A binder at this site had to meet two kinds of surface at once: the largely apolar side chains of a helix and a loop, and neighboring strands that mix acidic and basic residues. The target was a DUF1652 domain-containing protein from Pseudomonas, and the binder was an antibody Fv.

Target: MKNGLESAGRALSYGLQPYRVDCRRDSPATLVAQIFHPQEPLLLIRINLTNEEANNPFKLNATVTRLRSQLDALAAYVSSVVLADGEERCLRA

Starting Fv: VH: EVQLLESGPELVRLGASVKVSCKASGYDLTILGVYWVKQSHGKSLEWIGYINPLFEDLSYNQKFKGKATLTVDKSSSTAFMHLNSLTSEDSAVYYCARDPEYTPLAGDSDYWGQGTSVTVSS VL: DIVMTQAAPSVPVTPGESVSISCRSSKSLLFSNGNSFLYWFLQRPGQSPQLLIYRASNRLSGVPDRFSGSGSGTAFTLRISKVEAEDVGVYYCMQDVEDPYTFGGGTKLDVK

Structure prediction before any mutation:
């Protein structure tokens, strides 16, 4: 259903701000979400979601909470590498 | 600089097991992960699977489920691939590699191990 | 699985000439943000593969500007202008849109 894909994409985008989310249908039963760095053309993680995970508010919220923790850890790592190479960018914005 | 250093060549018997190691330096293996690729002599590349500890992500090509087991040892910064129940079809060069999407984070040096030759003999 | 097809298994070339290597995917590699998740690797004789191009058209730092990638969706091209002897090897395309990641069959650049 078209609205289900767009709705899941919007919910992920809202819950994972400031990360950018691109969501597409992988099969009749699954979606693929790609989560990008807020400013750079850098893909941080690709995840698969079942229709139930995408459409169940409790499962989607649990996924968002887990991903946020993981993405924040990745972002902190990226910031430490960038700062070691000089003051080129702030990735925490 | 990113470096992935694999263990040396293996000559193993039919039906045995082998464990290939891949030591990472220049990036945090537990954050950026690693994938494994098989190349049989004179043939194309086959993706075996991927492990990323940060995201708790462990994925196998269905063709290699039950054949390959991927693990990471954080303390030694080393990824491992275990191949069981070896047959002559498992004779190949095995590479570890980092996901190319993370290239800007770890410099522009080599992102592939040098390859581990596994030869299965009867 | 997404099938990656490189129709030409080999392309002979004379140094100084330009060449194009084609790759097609059985499924679109394009996302709504305009990125196609297509990669080009070179494997020189006796060496590991090395990344040349990511996201169809982005040249890795340190790769000579005679290498360029183009295409979108299901059809992609690697162009090598003014081929040099060091460009000999097998060129592979790869997708990472979905598991399993899959490679093309390879195109050997036979520099004469």

All complexes were modeled, and all binding outcomes were predicted from them rather than measured. H: and L: mark the antibody's heavy and light chains, each numbered sequentially; unprefixed residues belong to the target. Each mutant was built on and compared with the baseline, the best design up to that point.

## Mutant 1: CDR-H1

H:Ile31→Leu + H:Leu32→Val was strongly disfavored by the calculation. Both original side chains lay against the helix at Tyr77, and H:Ile31 also met Leu74. The mutant could not be placed reliably on the target, so its contacts offered no explanation.

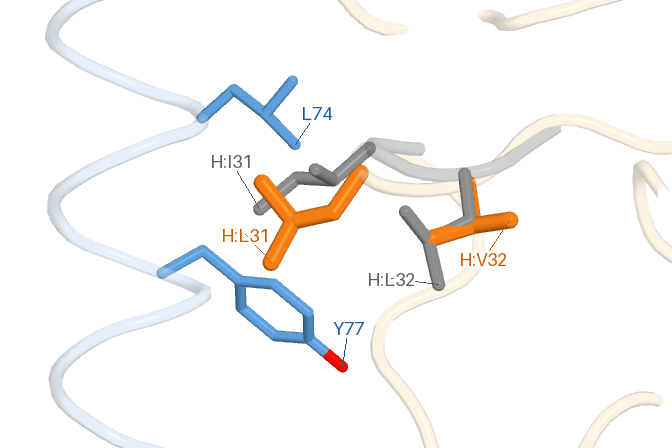
H:Ile31→Leu + H:Leu32→Val overlaid on the earlier pose, with old side chains gray, new ones orange, and target residues Leu74 and Tyr77 blue. Here and below, any dashes link polar atoms that lie close in one sampled model; a bond that most other predictions lack is treated as absent in the text.

## Mutant 2: CDR-H2 and CDR-L3

H:Asp57→Gln + L:Tyr101→Trp was predicted to strengthen binding and became the baseline. Where aspartate had grazed Ile45, the longer glutamine packed against it and hydrogen-bonded to the Arg46 backbone. Tryptophan touched Arg46 less than tyrosine had, making glutamine the more plausible contributor, although neither swap was tested alone.

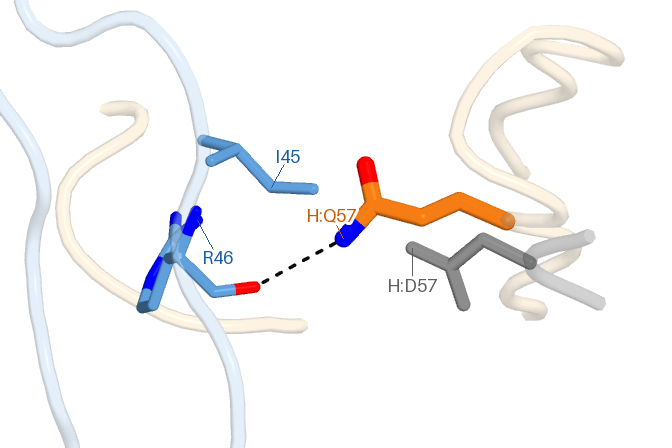
H:Asp57→Gln beside Ile45 and Arg46.

## Mutant 3: CDR-L1 and CDR-L3

L:Asn33→Leu + L:Asp96→Thr scored about level with the baseline and was not kept. L:Leu33 traded Phe36 for packing and a backbone hydrogen bond at Asp22. Backbone bonds from L:96 and L:Val97 to Arg46 disappeared, while H:Asp99 gained a salt bridge to it. Gains and losses may have canceled.

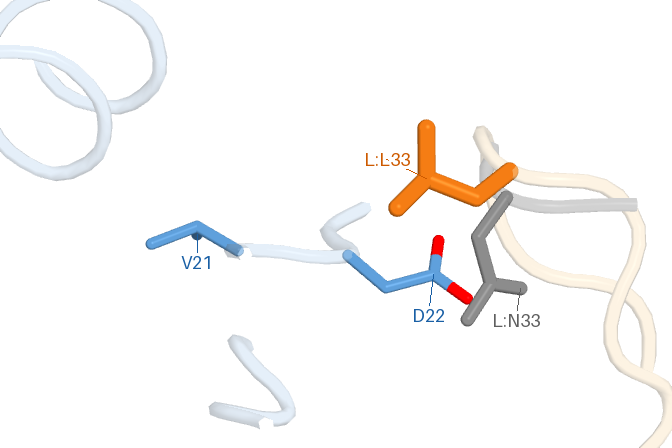
L:Asn33→Leu near Val21 and Asp22, with the old binder overlaid on the new pose.

## Mutant 4: CDR-H3

H:Leu105→Glu + H:Ser109→Ala was less likely to bind, by the model. Leucine had spanned Leu42 and Val78, whereas glutamate kept only Leu42, probably because a carboxylate suited this apolar patch poorly. H:109 made no lasting contact in either form.

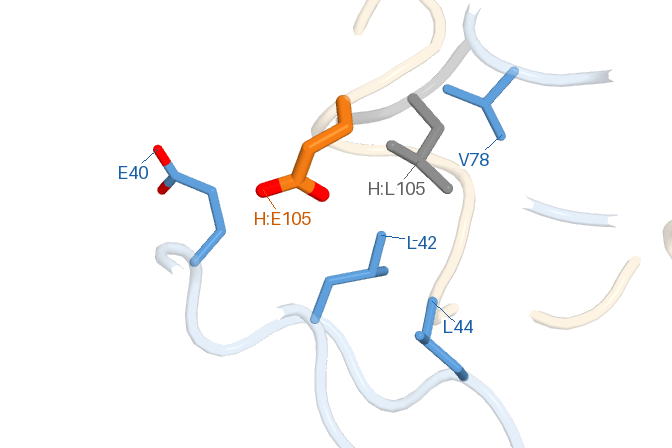
H:Leu105→Glu among Glu40, Leu42, Leu44 and Val78.

## Mutant 5: CDR-L1 and CDR-L3

L:Asn35→Tyr + L:Asp96→Asn was favored by the calculation and carried forward. L:Asn35 had only brushed Pro41, but the tyrosine ring rested on Phe36. L:Asn96 kept the backbone bond to Arg46 and added packing and a side-chain hydrogen bond. Salt bridges formed from L:Glu98 to Arg24 and, as in mutant 3, from H:Asp99 to Arg46, suggesting that removing L:Asp96 freed that arginine for another partner.

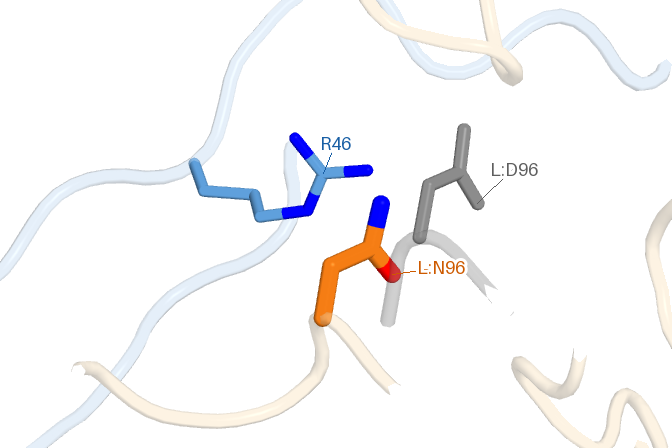
L:Asp96→Asn beside Arg46.

## Mutant 6: CDR-H1 and CDR-L1

H:Leu32→Arg + L:Tyr39→Leu scored far below the baseline. Arginine still lay against Tyr77, while L:39 lost its faint contact with Arg46 and H:Leu105 left Val78. These changes hardly explained so large a drop; partial burial of a charge or disturbed packing within the Fv may have contributed.

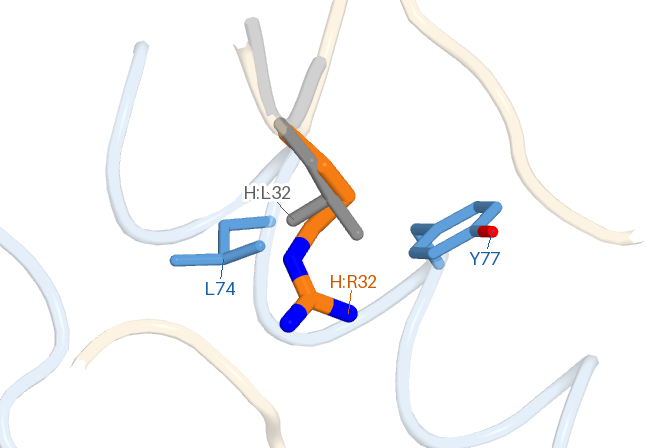
H:Leu32→Arg near Leu74 and Tyr77.

## Mutant 7: CDR-L1 and CDR-L2

With L:Ser28→Met + L:Arg55→Met, binding was predicted to weaken. The L:Ser28 backbone had hydrogen-bonded to Arg24, and L:Arg55 to the Pro41 backbone. Both bonds vanished, and new packing of L:Met55 on Leu43 apparently did not compensate.

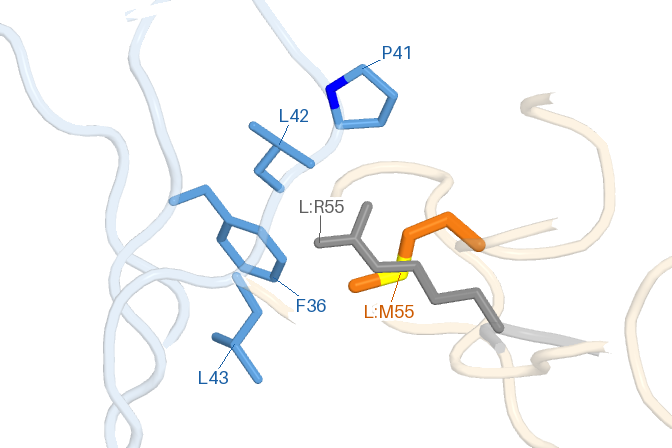
L:Arg55→Met near Phe36, Pro41, Leu42 and Leu43.

## Mutant 8: CDR-L1 and CDR-L3

L:Ser32→Tyr + L:Trp101→Gln was disfavored by the calculation. Tyrosine lay against Asp22 without serine's backbone and side-chain hydrogen bonds, and glutamine lost tryptophan's light touch on Arg46. The Fv shifted and the H:Asp99 salt bridge broke, which either swap could have caused.

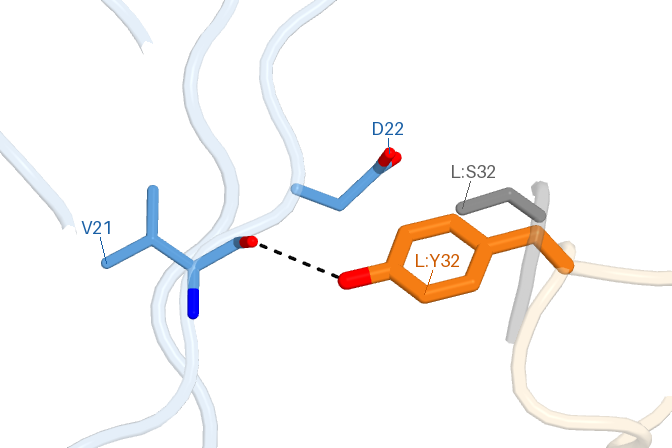
L:Ser32→Tyr beside Val21 and Asp22.

## Mutant 9: CDR-H1 and CDR-L1

H:Tyr27→Asp + L:Phe31→Arg scored below the baseline. H:Asp27 turned a marginal contact with Tyr77 into a hydrogen bond. However, the ring covering Asp22, Arg24 and Gln34 gave way to an arginine lying on Phe36 and Leu43, close to Arg46. Repulsion between these positive charges may explain why the Fv moved and lost the H:Asp99 salt bridge.

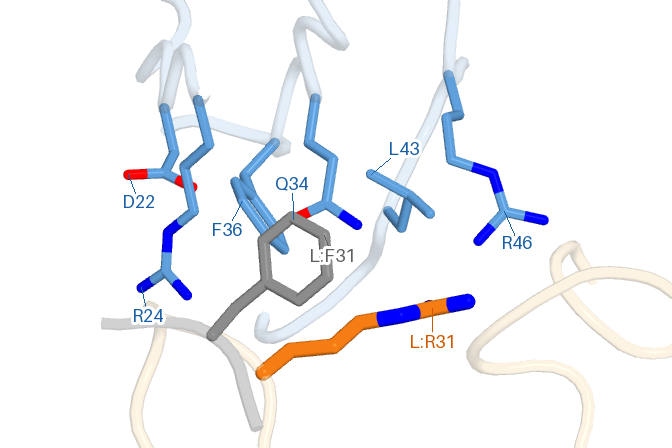
L:Phe31→Arg with Asp22, Arg24, Gln34, Phe36, Leu43 and Arg46.

## Mutant 10: CDR-H3 and CDR-L1

H:Pro104→His + L:Lys27→Ala made the Fv less likely to bind, by the model. H:104 merely exchanged a glancing contact with Leu91 for one with Leu42. Alanine removed a positive charge near Arg24, but also lysine's hydrogen bond to the Asp26 backbone. Losing that bond, or proline's rigidity, may have outweighed the electrostatic relief.

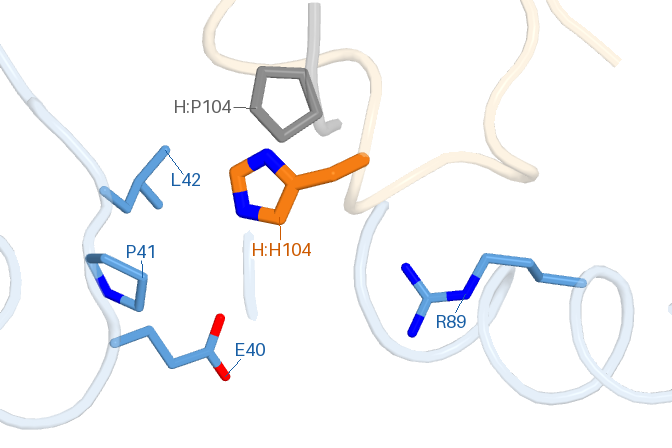
H:Pro104→His near Glu40, Pro41, Leu42 and Arg89.

## Mutant 11: CDR-H3 and CDR-L1

H:Tyr102→Phe + L:Phe37→Tyr scored above the baseline and replaced it. Without its hydroxyl, H:102 gave up a hydrogen bond to the Leu44 backbone but packed against Leu42 as well as Leu44. L:Tyr37 left Gln34, kept Phe36, reached Pro41 and Leu43, and hydrogen-bonded to the Pro41 backbone. H:Glu101 also gained a bond to the Leu43 backbone. Together, the swaps appeared to improve the fit around this target loop.

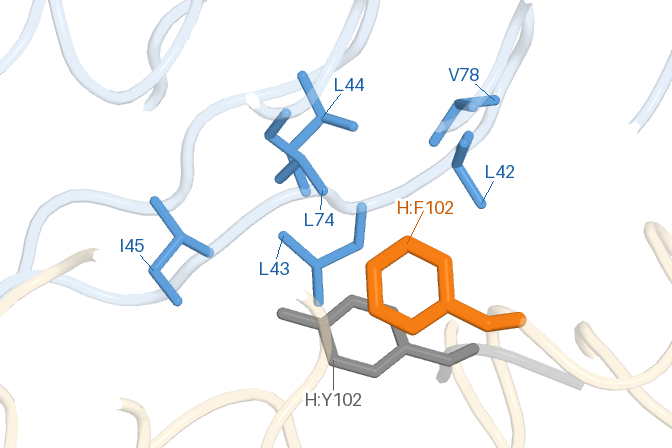
H:Tyr102→Phe with Leu42 through Ile45, Leu74 and Val78.

## Mutant 12: CDR-H1 and CDR-L1

H:Tyr27→Phe + L:Ser32→Lys left predicted binding essentially unchanged and was not adopted. Either ring at H:27 only skimmed Tyr77. Lysine replaced serine's side-chain bond to Asp22 with packing but, unlike tyrosine in mutant 8, preserved the backbone bond, possibly the more important one.

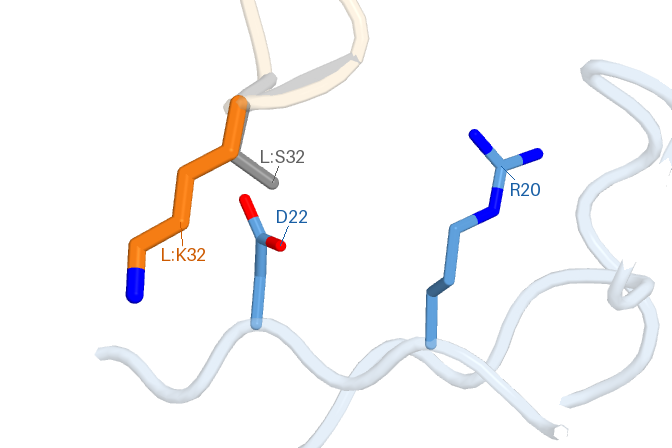
L:Ser32→Lys near Arg20 and Asp22.

## Mutant 13: CDR-H1 and CDR-L1

H:Ile31→Leu + L:Tyr35→Thr was neither favored nor disfavored by the calculation, so the baseline stood. Leucine kept Tyr77 but lost Leu74, and threonine preserved the Pro41 packing that tyrosine had by then adopted. This tolerance pointed to H:Leu32→Val as the likelier liability in mutant 1, although the backgrounds differed.

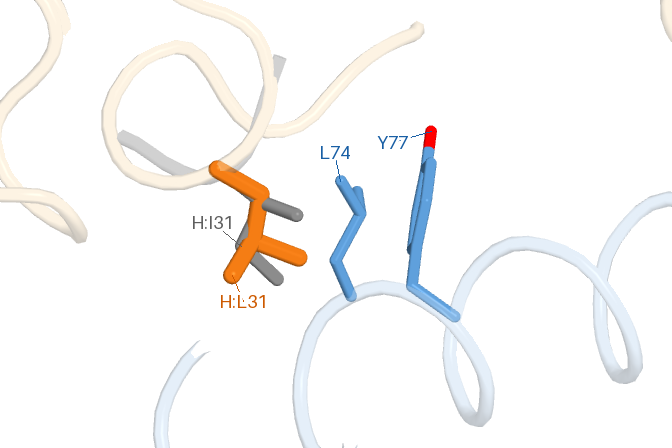
H:Ile31→Leu beside Leu74 and Tyr77.

## Mutant 14: CDR-H2 and CDR-H3

H:Tyr50→Ala + H:Asp99→Phe was predicted to weaken binding. Tyrosine had lightly touched Ile45 and Arg46, and aspartate had paired with the Arg46 charge. Neither replacement held a contact, and the Fv shifted. The missing salt bridge was a plausible cause, as was the space left by the tyrosine ring.

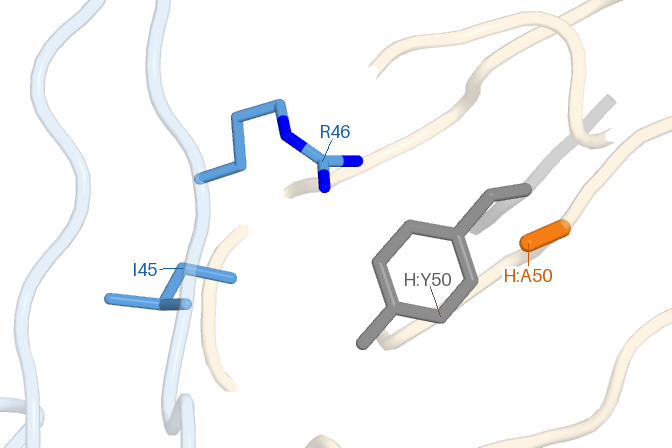
H:Tyr50→Ala near Ile45 and Arg46.

## Mutant 15: CDR-L1 and CDR-L3

L:Tyr37→Ile + L:Val97→Arg was far less likely to bind, by the model. Isoleucine lost all of tyrosine's contacts with Phe36, Pro41 and Leu43. The L:97 backbone bond moved from Gln34 to Arg46, and the new arginine pressed against Arg24. Lost packing and like-charge repulsion probably combined, as the Fv moved and the H:Asp99 salt bridge opened.

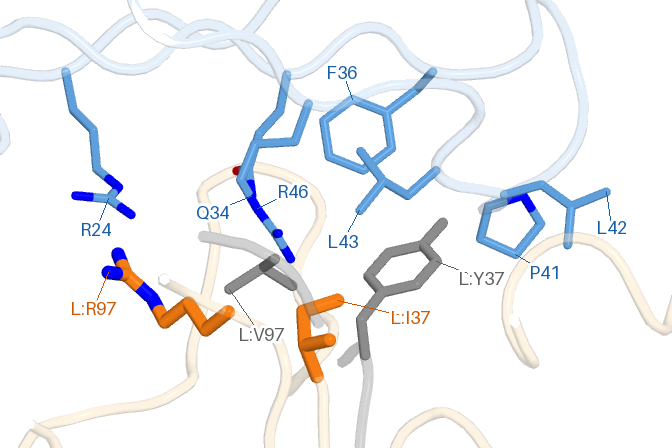
L:Tyr37→Ile + L:Val97→Arg with Arg24, Gln34, Phe36, Pro41, Leu43 and Arg46.

## Mutant 16: CDR-H1 and CDR-H2

H:Tyr27→Ser + H:Leu54→Trp scored below the baseline. Leucine had fitted against Ala73 and Leu74, with its backbone bonded to Gln70; tryptophan, perhaps too bulky, only grazed Ala73. Serine lost the slight contact with Tyr77, and neighboring H:Asp28 also came away from that residue.

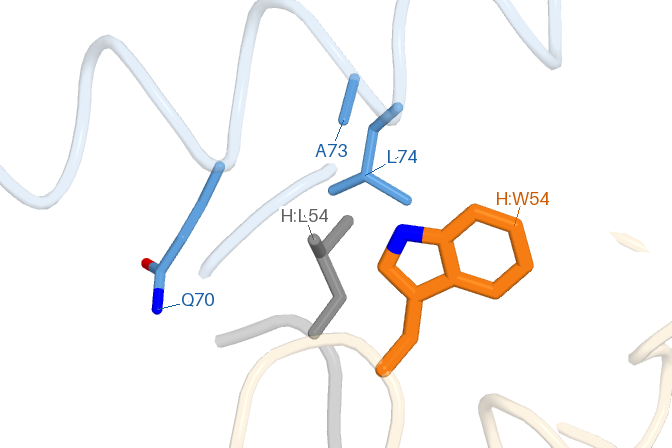
H:Leu54→Trp beside Gln70, Ala73 and Leu74.

## Final design and site preferences

Mutant 11 was the best design and was predicted to bind far better than the starting Fv. It carried H:Asp57→Gln + H:Tyr102→Phe + L:Asn35→Tyr + L:Phe37→Tyr + L:Asp96→Asn + L:Tyr101→Trp.

Final Fv: VH: EVQLLESGPELVRLGASVKVSCKASGYDLTILGVYWVKQSHGKSLEWIGYINPLFEQLSYNQKFKGKATLTVDKSSSTAFMHLNSLTSEDSAVYYCARDPEFTPLAGDSDYWGQGTSVTVSS VL: DIVMTQAAPSVPVTPGESVSISCRSSKSLLFSNGYSYLYWFLQRPGQSPQLLIYRASNRLSGVPDRFSGSGSGTAFTLRISKVEAEDVGVYYCMQNVEDPWTFGGGTKLDVK

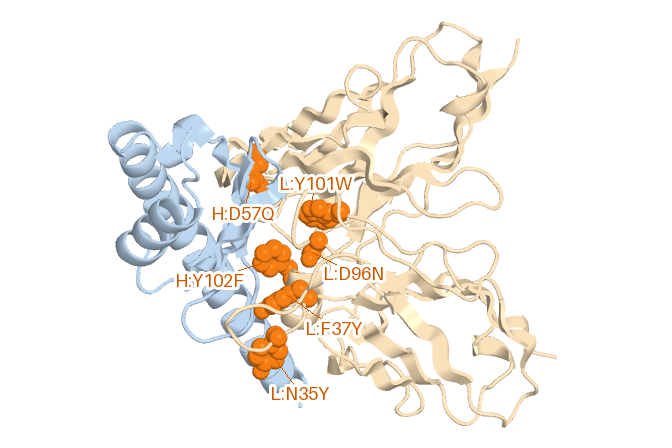
The final complex, with the target pale blue, the binder pale orange, and side chains that differ from the start as orange spheres.

Because swaps came in pairs, preferences at single positions remained inferences. Along the helix from Leu67 to Val78, the predictions favored apolar cover from H:Ile31, H:Leu32, H:Leu54, H:Phe55 and H:Leu105. Around Phe36 and Pro41 through Leu44, they favored aromatic rings, with phenylalanine at H:102 and a hydrogen-bonding tyrosine at L:37. On the strands, they favored an acid and neutral amides around Arg46 (H:Asp99, H:Gln57 and L:Asn96), a ring at L:31, and a backbone bond from L:32 to Asp22.

The changes to avoid, by the model, were added charge against the apolar surface, arginine beside Arg24 or Arg46, extra bulk at H:54, replacement of H:Leu32, and loss of the ring at L:37 or the salt bridge to Arg46.